An exposed strand edge beside a partly hydrophobic helix poses two chemical problems for a binder: backbone groups need hydrogen-bond partners, and nonpolar side chains need covering without stranding nearby glutamates. The target here, the toxin component of a bacterial toxin-antitoxin system, presented such a site to a nanobody. All structures and binding outcomes were predicted computationally, and none was measured.

Target: MEIHWSDEKNDLLKQKFGFGFERIVIALSEGMLLDDRRHVNIERYAHQRQLVVEIEGYAFIVPYVETERGVFLKTFFPSRKAVRSREQEQTWQ

Starting nanobody: QVQLQESGGGLVQAGGSLRLSCAASGSNVNINRAGWYRQAPGKQREFVAISVLRLTAYAGSVKGRFTISRDNAKNTVYLQMNSLEPEDTAVYYCNVYNLGQLYWGQGTQVTVSA

Here is the predicted structure of the unmutated complex.
Amino acid sequence: MEIHWSDEKNDLLKQKFGFGFERIVIALSEGMLLDDRRHVNIERYAHQRQLVVEIEGYAFIVPYVETERGVFLKTFFPSRKAVRSREQEQTWQ
Amino acid sequence: QVQLQESGGGLVQAGGSLRLSCAASGSNVNINRAGWYRQAPGKQREFVAISVLRLTAYAGSVKGRFTISRDNAKNTVYLQMNSLEPEDTAVYYCNVYNLGQLYWGQGTQVTVSA
């Protein structure tokens, strides 16, 4: 399954954070996926899931949807709590 | 301990194709988290493609032209590069994340002439 994103959104994220979705997928390849879960607001976002990814000691939430061709990353933003979930990283290895 | 051996680089004309291989060997080898990166002279290393479990992702500049794949039985990661352009000229490196460690290959030169 292939990961995709909007190029326009990616440019905005690069301006805001200094990196885009490329850094997210690099972190996935480096074993930094902390969690893959249903969206916390199930009532509003039942079709969405979230990756939790660690970058330079900081956790990022990555909302995504599954498509016929793969995975579409919608955005990402920092999380206040995800660093404390490091034990969950080992369940994906 | 994982050793990565890259091959398949070389000189090719624009529009041509190359297939890079990255053979992993050693103890407890697992290639479920692997990637390809490249570095042109005077530039920083940049992401090209990753394969993580069943997921793949590509840099925008190579989407539709490059394909990453794995053969788990051979512990080998591949990069099929089609429609090569002079801007693809670089040293290509593979990496593998295994048991908490990131391993890198030595690199293979790809040169695309106009």

Numbering was sequential along each chain, without an antibody scheme. Every change was made in the binder, and each candidate was built from and compared with the reference, the best design up to that point, initially the starting nanobody.

## Candidate 1

In p.Ile50Phe + p.Arg54Trp + p.Thr56Ser + p.Tyr97Thr, three changes fell in CDR2 and one in CDR3. Ile50 had rested on target Val25 and Ser29, and Tyr97 on target Glu30 and Gly31. Arg54 had hydrogen-bonded, backbone to backbone, with target Met1, and Thr56 with target Met1 and Ile3.

The variant was predicted to be a severely compromised binder. No reliable pose emerged. Crowding by the new rings was possible, but no single change could be blamed.

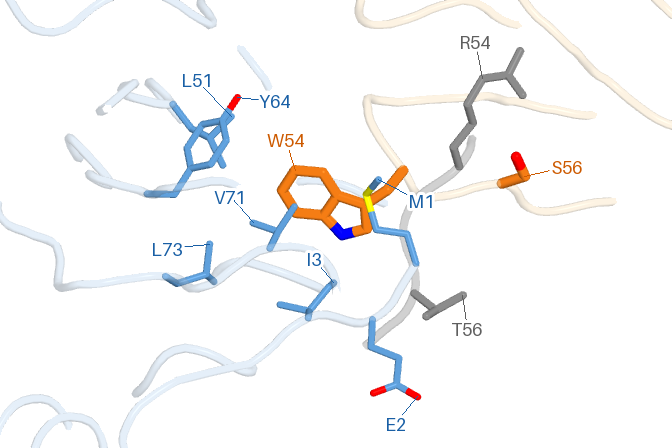
Close-up of p.Arg54Trp + p.Thr56Ser near target Met1, Glu2 and Ile3, with old side chains gray, new ones orange and target residues blue. Throughout, dashed lines are the polar contacts of just the one model drawn; the discussion ignores those that don't recur across predictions.

## Candidate 2

The pair p.Arg33Glu + p.Leu55Ile altered CDR1's Arg33, which had grazed target Leu28, Ser29 and Gly31, and CDR2's Leu55, which had covered target Met1 and Ile3.

The computed verdict was a large loss, with the placement uncertain. Glutamate may have been repelled by target Glu30, or isoleucine's branch near the backbone may have fitted poorly.

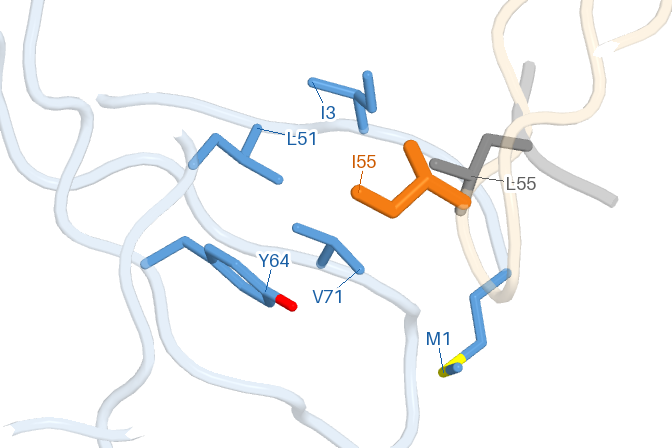
Close-up of p.Leu55Ile near target Met1, Ile3 and Val71.

## Candidate 3

With p.Arg33Leu + p.Ala57Glu, the lightly engaged Arg33 was replaced together with Ala57, a CDR2 residue lying against target Ile3 and Val25.

The predicted interface was much less stable, and its geometry unresolved. Putting a carboxylate between two hydrophobic side chains plausibly cost both space and hydration.

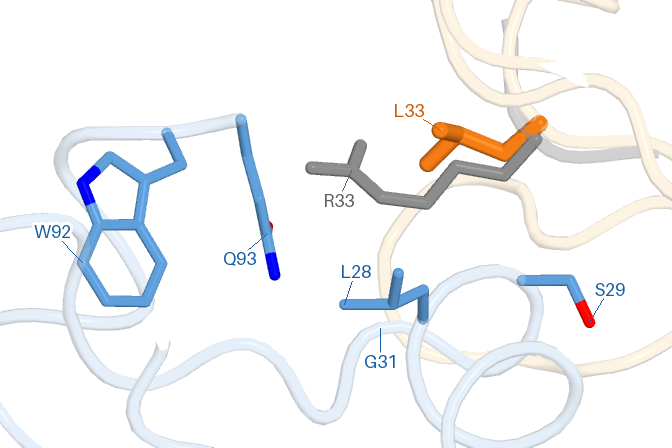
Close-up of p.Arg33Leu, overlaid on the reference pose, near target Leu28, Ser29 and Gly31.

## Candidate 4

The set p.Arg33His + p.Leu55Ile + p.Thr56Met + p.Tyr58Gly changed Arg33 and three CDR2 residues along the target's first strand. Leu55 and Thr56 had met target Met1 and Ile3, and Tyr58 target Glu2.

The modelled hold was far looser, without a dependable pose. Glycine's flexibility and the loss of strand-favoring threonine may have weakened backbone pairing.

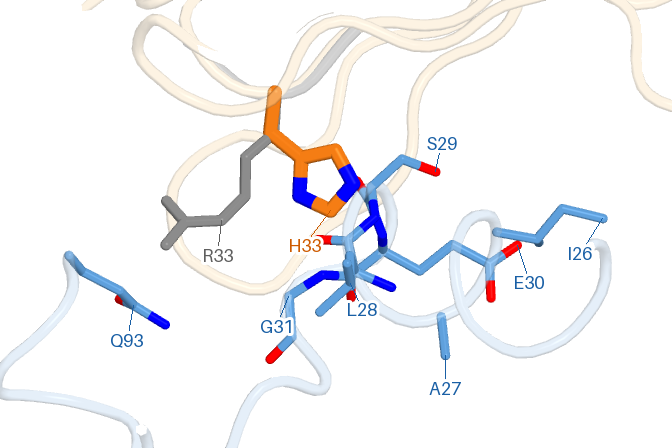
Close-up of p.Arg33His, overlaid on the reference pose, near target Leu28, Ser29 and Glu30.

## Candidate 5

In p.Leu53Ile + p.Tyr97Thr, the outgoing CDR2 leucine had only brushed target Trp92, whereas the tyrosine had covered target Glu30 and Gly31.

Affinity was predicted to fall sharply, and no convincing complex formed. Threonine was perhaps too short to reach the end of the target helix, though the change at 53 could also have mattered.

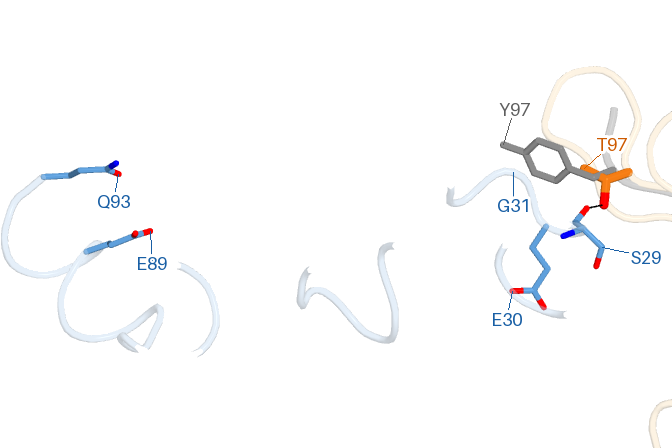
Close-up of p.Tyr97Thr near target Ser29, Glu30 and Gly31.

## Candidate 6

Two aromatic rings arrived with p.Ile50Tyr + p.Leu55Phe. Ile50 had faced target Val25 and Ser29 on the helix, and Leu55 target Met1 and Ile3 on the strand.

Predicted binding was greatly impaired, with no trustworthy pose. Tyrosine may have been too bulky against the helix, but the two changes were not separated.

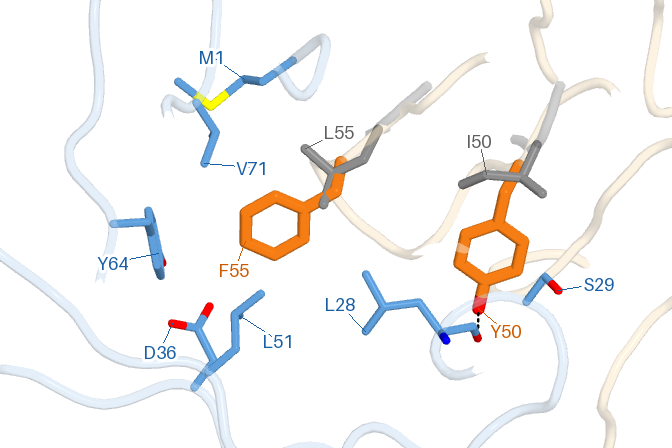
Close-up of p.Ile50Tyr + p.Leu55Phe near target Met1, Leu28, Ser29 and Val71.

## Candidate 7

The changes p.Ile50Leu + p.Tyr58Ile exchanged the residue on target Val25 and Ser29 for its isomer, and replaced the ring beside target Glu2.

The variant behaved as a much poorer binder in the prediction, and could not be placed reliably. Leucine matches isoleucine in volume but branches farther out, so shape at 50 may have mattered, as may the missing ring.

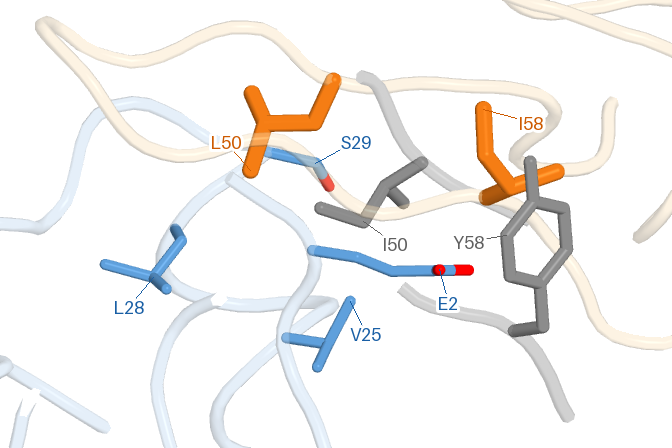
Close-up of p.Ile50Leu + p.Tyr58Ile near target Glu2, Val25 and Ser29.

## Candidate 8

In p.Arg33Glu + p.Tyr58Met, the charge near target Leu28, Ser29 and Gly31 was reversed, and a flexible chain replaced the ring on target Glu2.

The predicted verdict was a heavy loss, and the pose was undetermined. Both candidates with Glu33 had now fared badly, consistent with repulsion near target Glu30 without proving it.

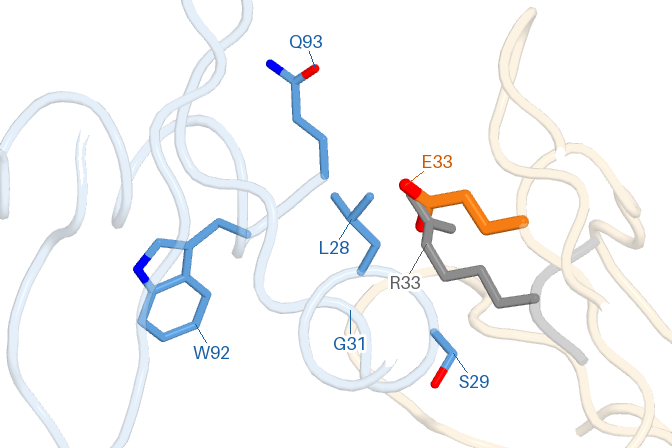
Close-up of p.Arg33Glu near target Leu28, Ser29 and Gly31.

## Candidate 9

The set p.Ala34Gly + p.Val52Thr + p.Arg54Gly + p.Tyr58Trp spanned CDR1 and CDR2. Ala34 had skimmed target Ser29, and Val52 had pressed against target Leu28 and Ser29. Arg54 had paired with the backbone of target Met1, and Tyr58 had touched target Glu2.

The computed interface was far less stable, with no settled arrangement. Two glycines may have loosened the loops, while threonine put a hydroxyl on a largely nonpolar contact.

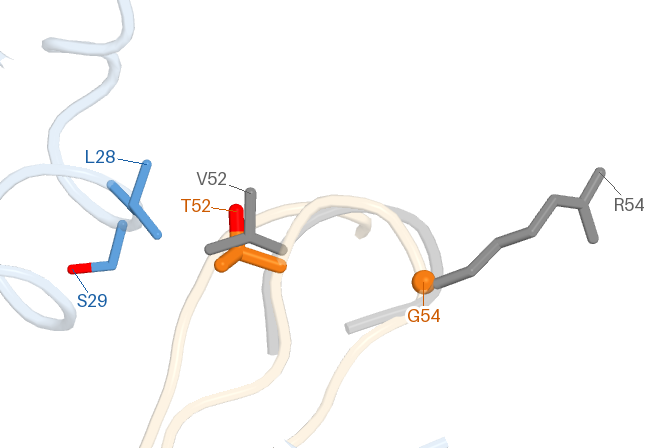
Close-up of p.Val52Thr + p.Arg54Gly near target Leu28 and Ser29.

## Candidate 10

The pair p.Arg33Ser + p.Tyr97Leu shortened two side chains at the end of the target helix. Arg33 had grazed target Leu28, Ser29 and Gly31, and Tyr97 had lain over target Glu30 and Gly31.

The predicted hold was firmer, and this became the reference. Ser33 sat against target Ser29 and hydrogen-bonded to its backbone, Leu97 kept contact with target Glu30, and Ile50 reached target Ile26. Closer seating on the helix plausibly outweighed losing Arg54's backbone bond and Tyr58's contact with target Glu2.

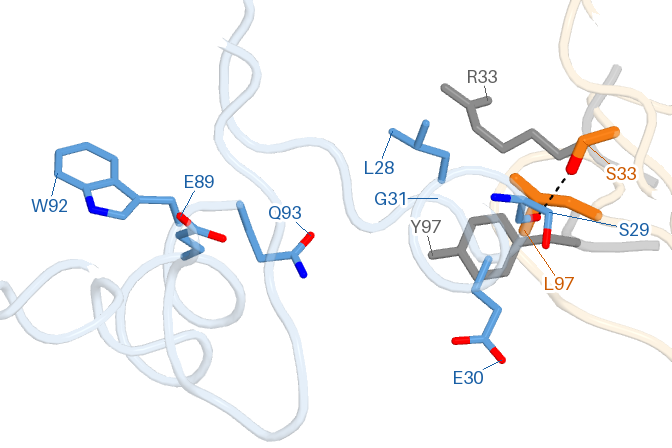
Close-up of p.Arg33Ser + p.Tyr97Leu near target Ser29, Glu30 and Gly31.

## Candidate 11

In p.Ile50Trp + p.Thr56Val, Ile50 had been nestled against target Val25, Ile26 and Ser29, and Thr56 had paired with the backbone of target Met1 and Ile3.

Affinity was expected to drop steeply, and no credible pose was found. Valine retains threonine's shape, though not its hydroxyl, so the bulky tryptophan seemed the likelier cause.

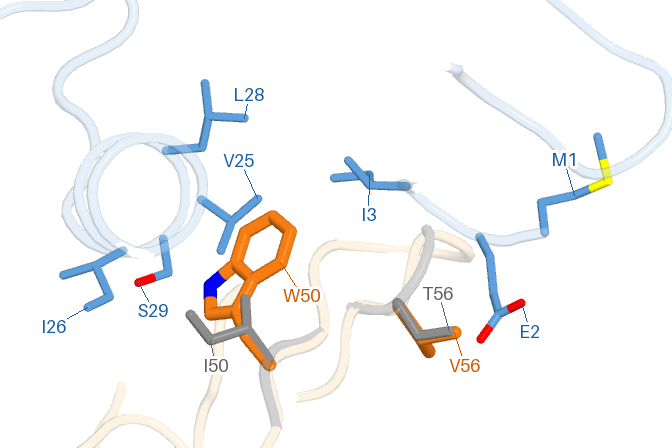
Close-up of p.Ile50Trp + p.Thr56Val, overlaid on the reference pose, near target Met1, Ile3, Val25 and Ile26.

## Candidate 12

The set p.Ile50Thr + p.Arg54Lys + p.Thr56Tyr + p.Ala57Val lay wholly in CDR2. Ile50 had met target Val25, Ile26 and Ser29, and Ala57 target Val25. Arg54 had scarcely reached target Met1, while Thr56 had held the backbone pairing.

Modelled binding was severely impaired, leaving the placement in doubt. A polar group at 50 or extra bulk at 57 could have spoiled the packing on target Val25.

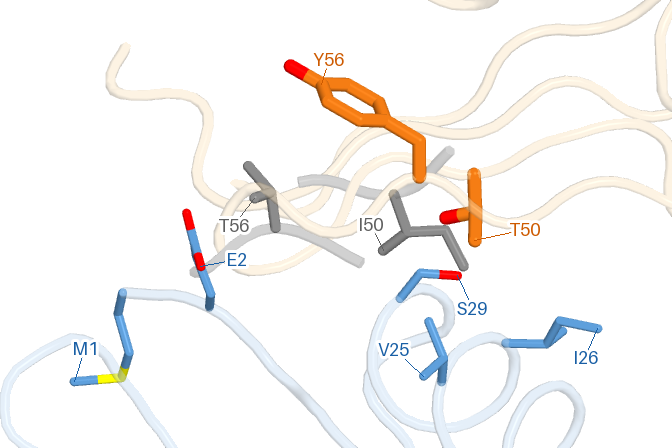
Close-up of p.Ile50Thr + p.Thr56Tyr near target Met1, Glu2, Val25 and Ile26.

## Candidate 13

The set p.Ser33Arg + p.Ile50Val + p.Leu55Phe + p.Leu97Tyr restored two starting residues and altered two others. Ser33 had bonded to target Ser29, and Leu97 had touched target Glu30. Ile50 had covered target Val25, Ile26 and Ser29, and Leu55 target Met1, Ile3 and Val71.

The variant was predicted to be an improved binder and became the reference. Arg33 touched target Ser29 without the hydrogen bond, Val50 gave up target Ile26, Phe55 kept leucine's partners, and Tyr97 regained target Gly31. Arg54 recovered its backbone bond and formed a salt bridge with target Glu66, while Tyr58 returned to target Glu2.

Only Val50 and Phe55 differed from the start, so one or both presumably improved the fit. Phenylalanine's acceptance here also pointed toward Tyr50 as candidate 6's problem.

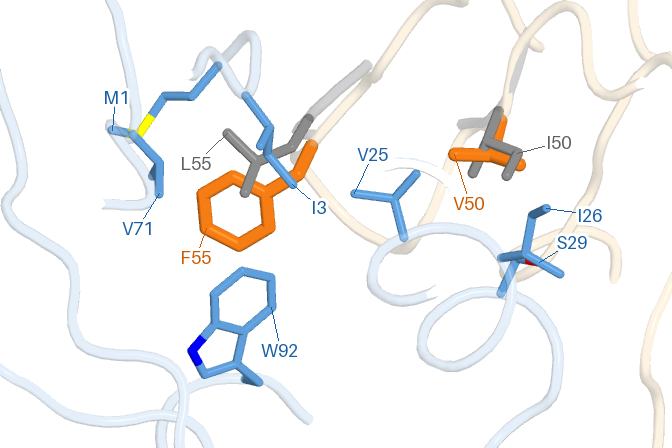
Close-up of p.Ile50Val + p.Leu55Phe near target Met1, Ile3, Val25 and Ser29.

## Candidate 14

In p.Arg33Asn + p.Val50Ile + p.Thr56Ile + p.Asn98Ile, Arg33 had touched target Ser29, Val50 target Val25 and Ser29, and Thr56 the backbone of target Met1 and Ile3. Asn98, in CDR3, had no lasting partner.

The computed verdict was a large loss. Asn33 bonded to the backbone of target Leu28, Ile50 added target Ile26, Ile56 kept the pairing, and Ile98 stayed unengaged. Binder Tyr37 and Arg54 gained hydrogen bonds to target Ser29 and Tyr64, respectively. However, Arg54 also approached target Arg49, and binder Leu102 left target Glu30. That repulsion and lost packing may have outweighed the new bonds.

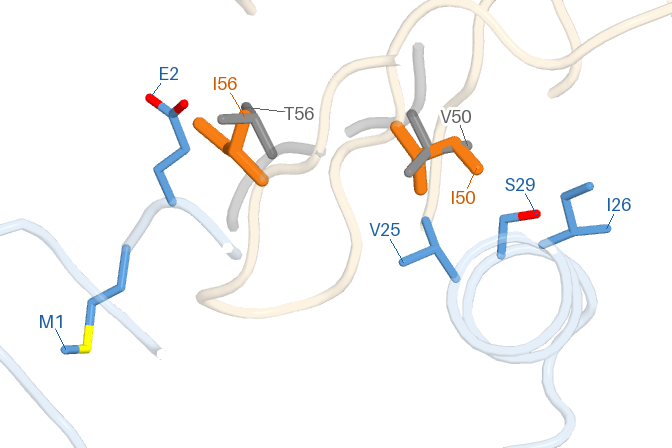
Close-up of p.Val50Ile + p.Thr56Ile near target Met1, Val25, Ile26 and Ser29.

## Candidate 15

The set p.Asn30Ser + p.Val50Ile + p.Leu53Gly + p.Phe55Leu altered two residues without steady target contacts, Asn30 in CDR1 and Leu53. It also reverted Val50, on target Val25 and Ser29, and Phe55, on target Met1, Ile3 and Val71.

The predicted interface was much less stable, with no well-defined pose. The reversions surrendered the earlier gain, and glycine may additionally have made CDR2 too mobile.

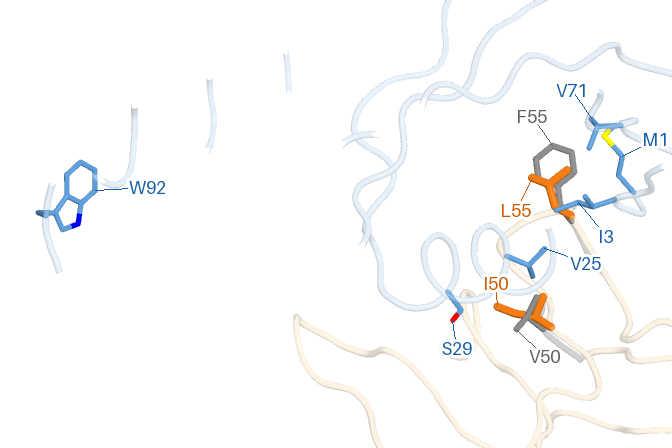
Close-up of p.Val50Ile + p.Phe55Leu near target Met1, Ile3, Val25 and Ser29.

## Candidate 16

With p.Leu53Phe + p.Ala57Pro, the unengaged Leu53 was replaced alongside Ala57, which had fitted against target Ile3 and Val25.

The modelled hold was far looser, and the orientation uncertain. Proline restricts the backbone and plausibly distorted the strand pairing at neighboring Thr56.

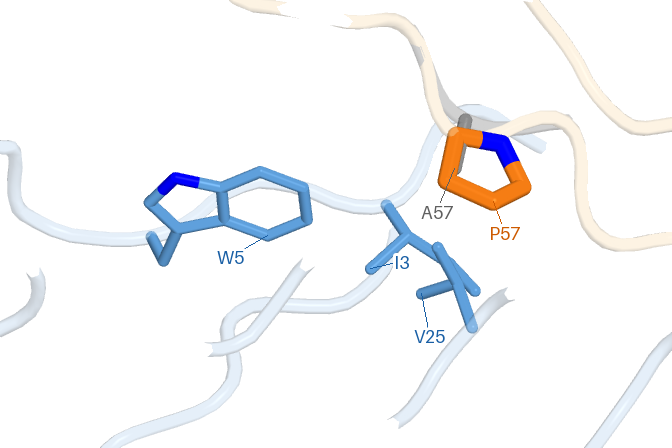
Close-up of p.Ala57Pro, overlaid on the reference pose, near target Ile3, Trp5 and Val25.

## Candidate 17

The pair p.Tyr97Trp + p.Leu102Tyr enlarged two CDR3 residues. Both had leaned on target Glu30, and Tyr97 also on target Gly31.

Affinity was predicted to fall greatly. Both new rings touched target Glu30, with Trp97 hydrogen-bonding to its backbone and Tyr102 to target Ser29 and Glu30. Contact with target Gly31 passed from position 97 to Arg33. These contacts did not explain the loss.

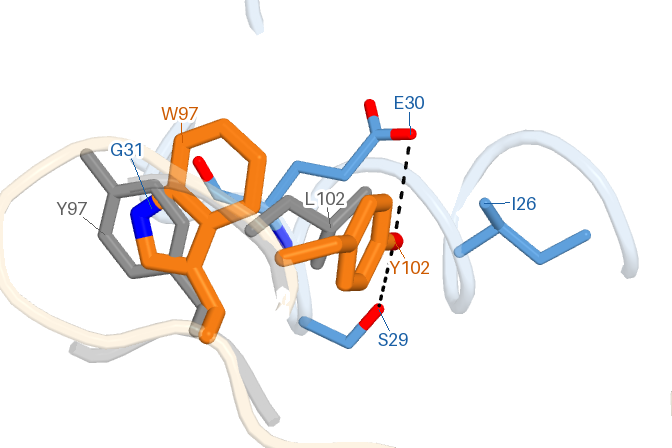
Close-up of p.Tyr97Trp + p.Leu102Tyr near target Ser29, Glu30 and Gly31.

## Candidate 18

In p.Phe55His + p.Thr56Asp, Phe55 had covered target Met1, Ile3 and Val71, and Thr56 had paired with the target strand.

Predicted binding was strongly impaired, and no reliable complex emerged. Histidine probably suited the hydrophobic patch poorly, while aspartate disfavors strands and brought negative charge near target Glu2.

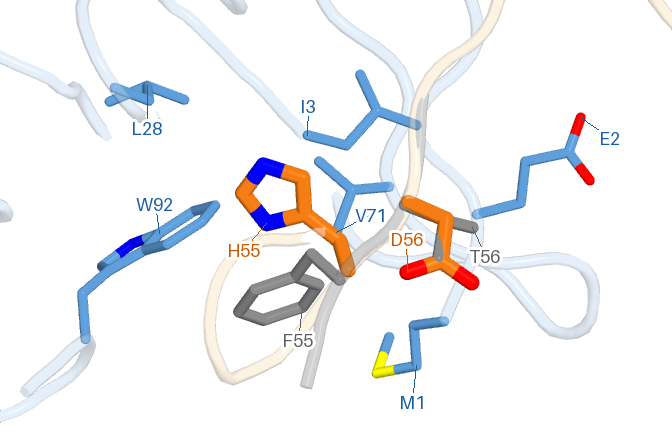
Close-up of p.Phe55His + p.Thr56Asp, overlaid on the reference pose, near target Met1, Glu2, Ile3 and Val71.

## Candidate 19

The changes p.Arg33Tyr + p.Phe55Leu replaced the arginine on target Ser29 and the ring on target Met1, Ile3 and Val71.

The variant behaved as an improved binder in the prediction and became the reference. Tyr33 and Leu55 kept those same partners, and Thr56 gained a further hydrogen bond to the backbone of target Met1. Arg54 lost its backbone bond and salt bridge, and Tyr58 left target Glu2, suggesting that these contacts were dispensable. Tyrosine perhaps covered target Ser29 better, although neither change was tested alone.

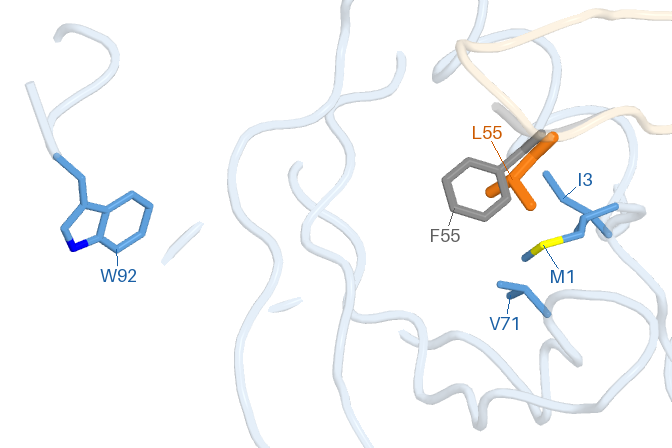
Close-up of p.Phe55Leu near target Met1, Ile3 and Val71.

## The resulting design

Candidate 19 was the best overall. It differed from the start only by p.Arg33Tyr + p.Ile50Val, yet was predicted to bind far better, with a confidently modelled interface.

Final nanobody: QVQLQESGGGLVQAGGSLRLSCAASGSNVNINYAGWYRQAPGKQREFVAVSVLRLTAYAGSVKGRFTISRDNAKNTVYLQMNSLEPEDTAVYYCNVYNLGQLYWGQGTQVTVSA

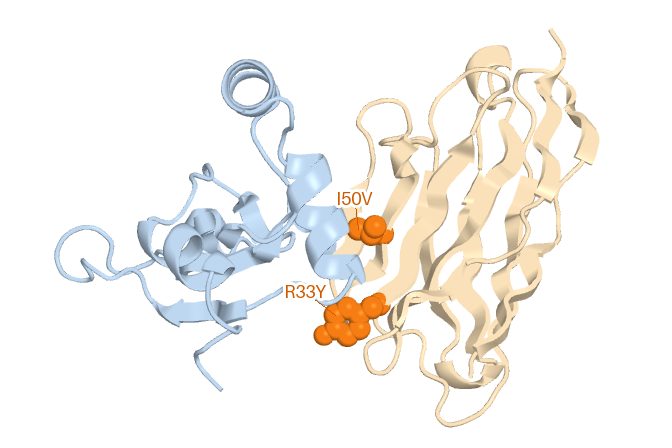
The whole final complex, with the target pale blue, the binder pale orange and side chains differing from the start as orange spheres.

On the target strand, the predictions favored backbone pairing from binder Thr56 to Met1 and Ile3, with leucine or phenylalanine at binder position 55 covering those residues and Val71.

On the target helix, they favored compact nonpolar side chains: binder Val50 and Ala57 against Val25, and binder Val52 against Leu28 and Ser29. The untested framework residues Tyr37 and Phe47 both covered target Ile26, with Phe47 also reaching target Glu22 and Val25. At the helix end, the best design placed Tyr33 on target Ser29, and Tyr97 and Leu102 on target Glu30. Serine at 33 with leucine at 97 also improved on the start.

Changes always came in groups, so the cautions remained inferences. The predictions disfavored aromatic rings at binder position 50, acidic residues at 33, 56 or 57, glycine or proline in CDR2, and enlarging 97 and 102 together. They favored a snug fit and an undisturbed strand pairing over simply adding hydrogen bonds.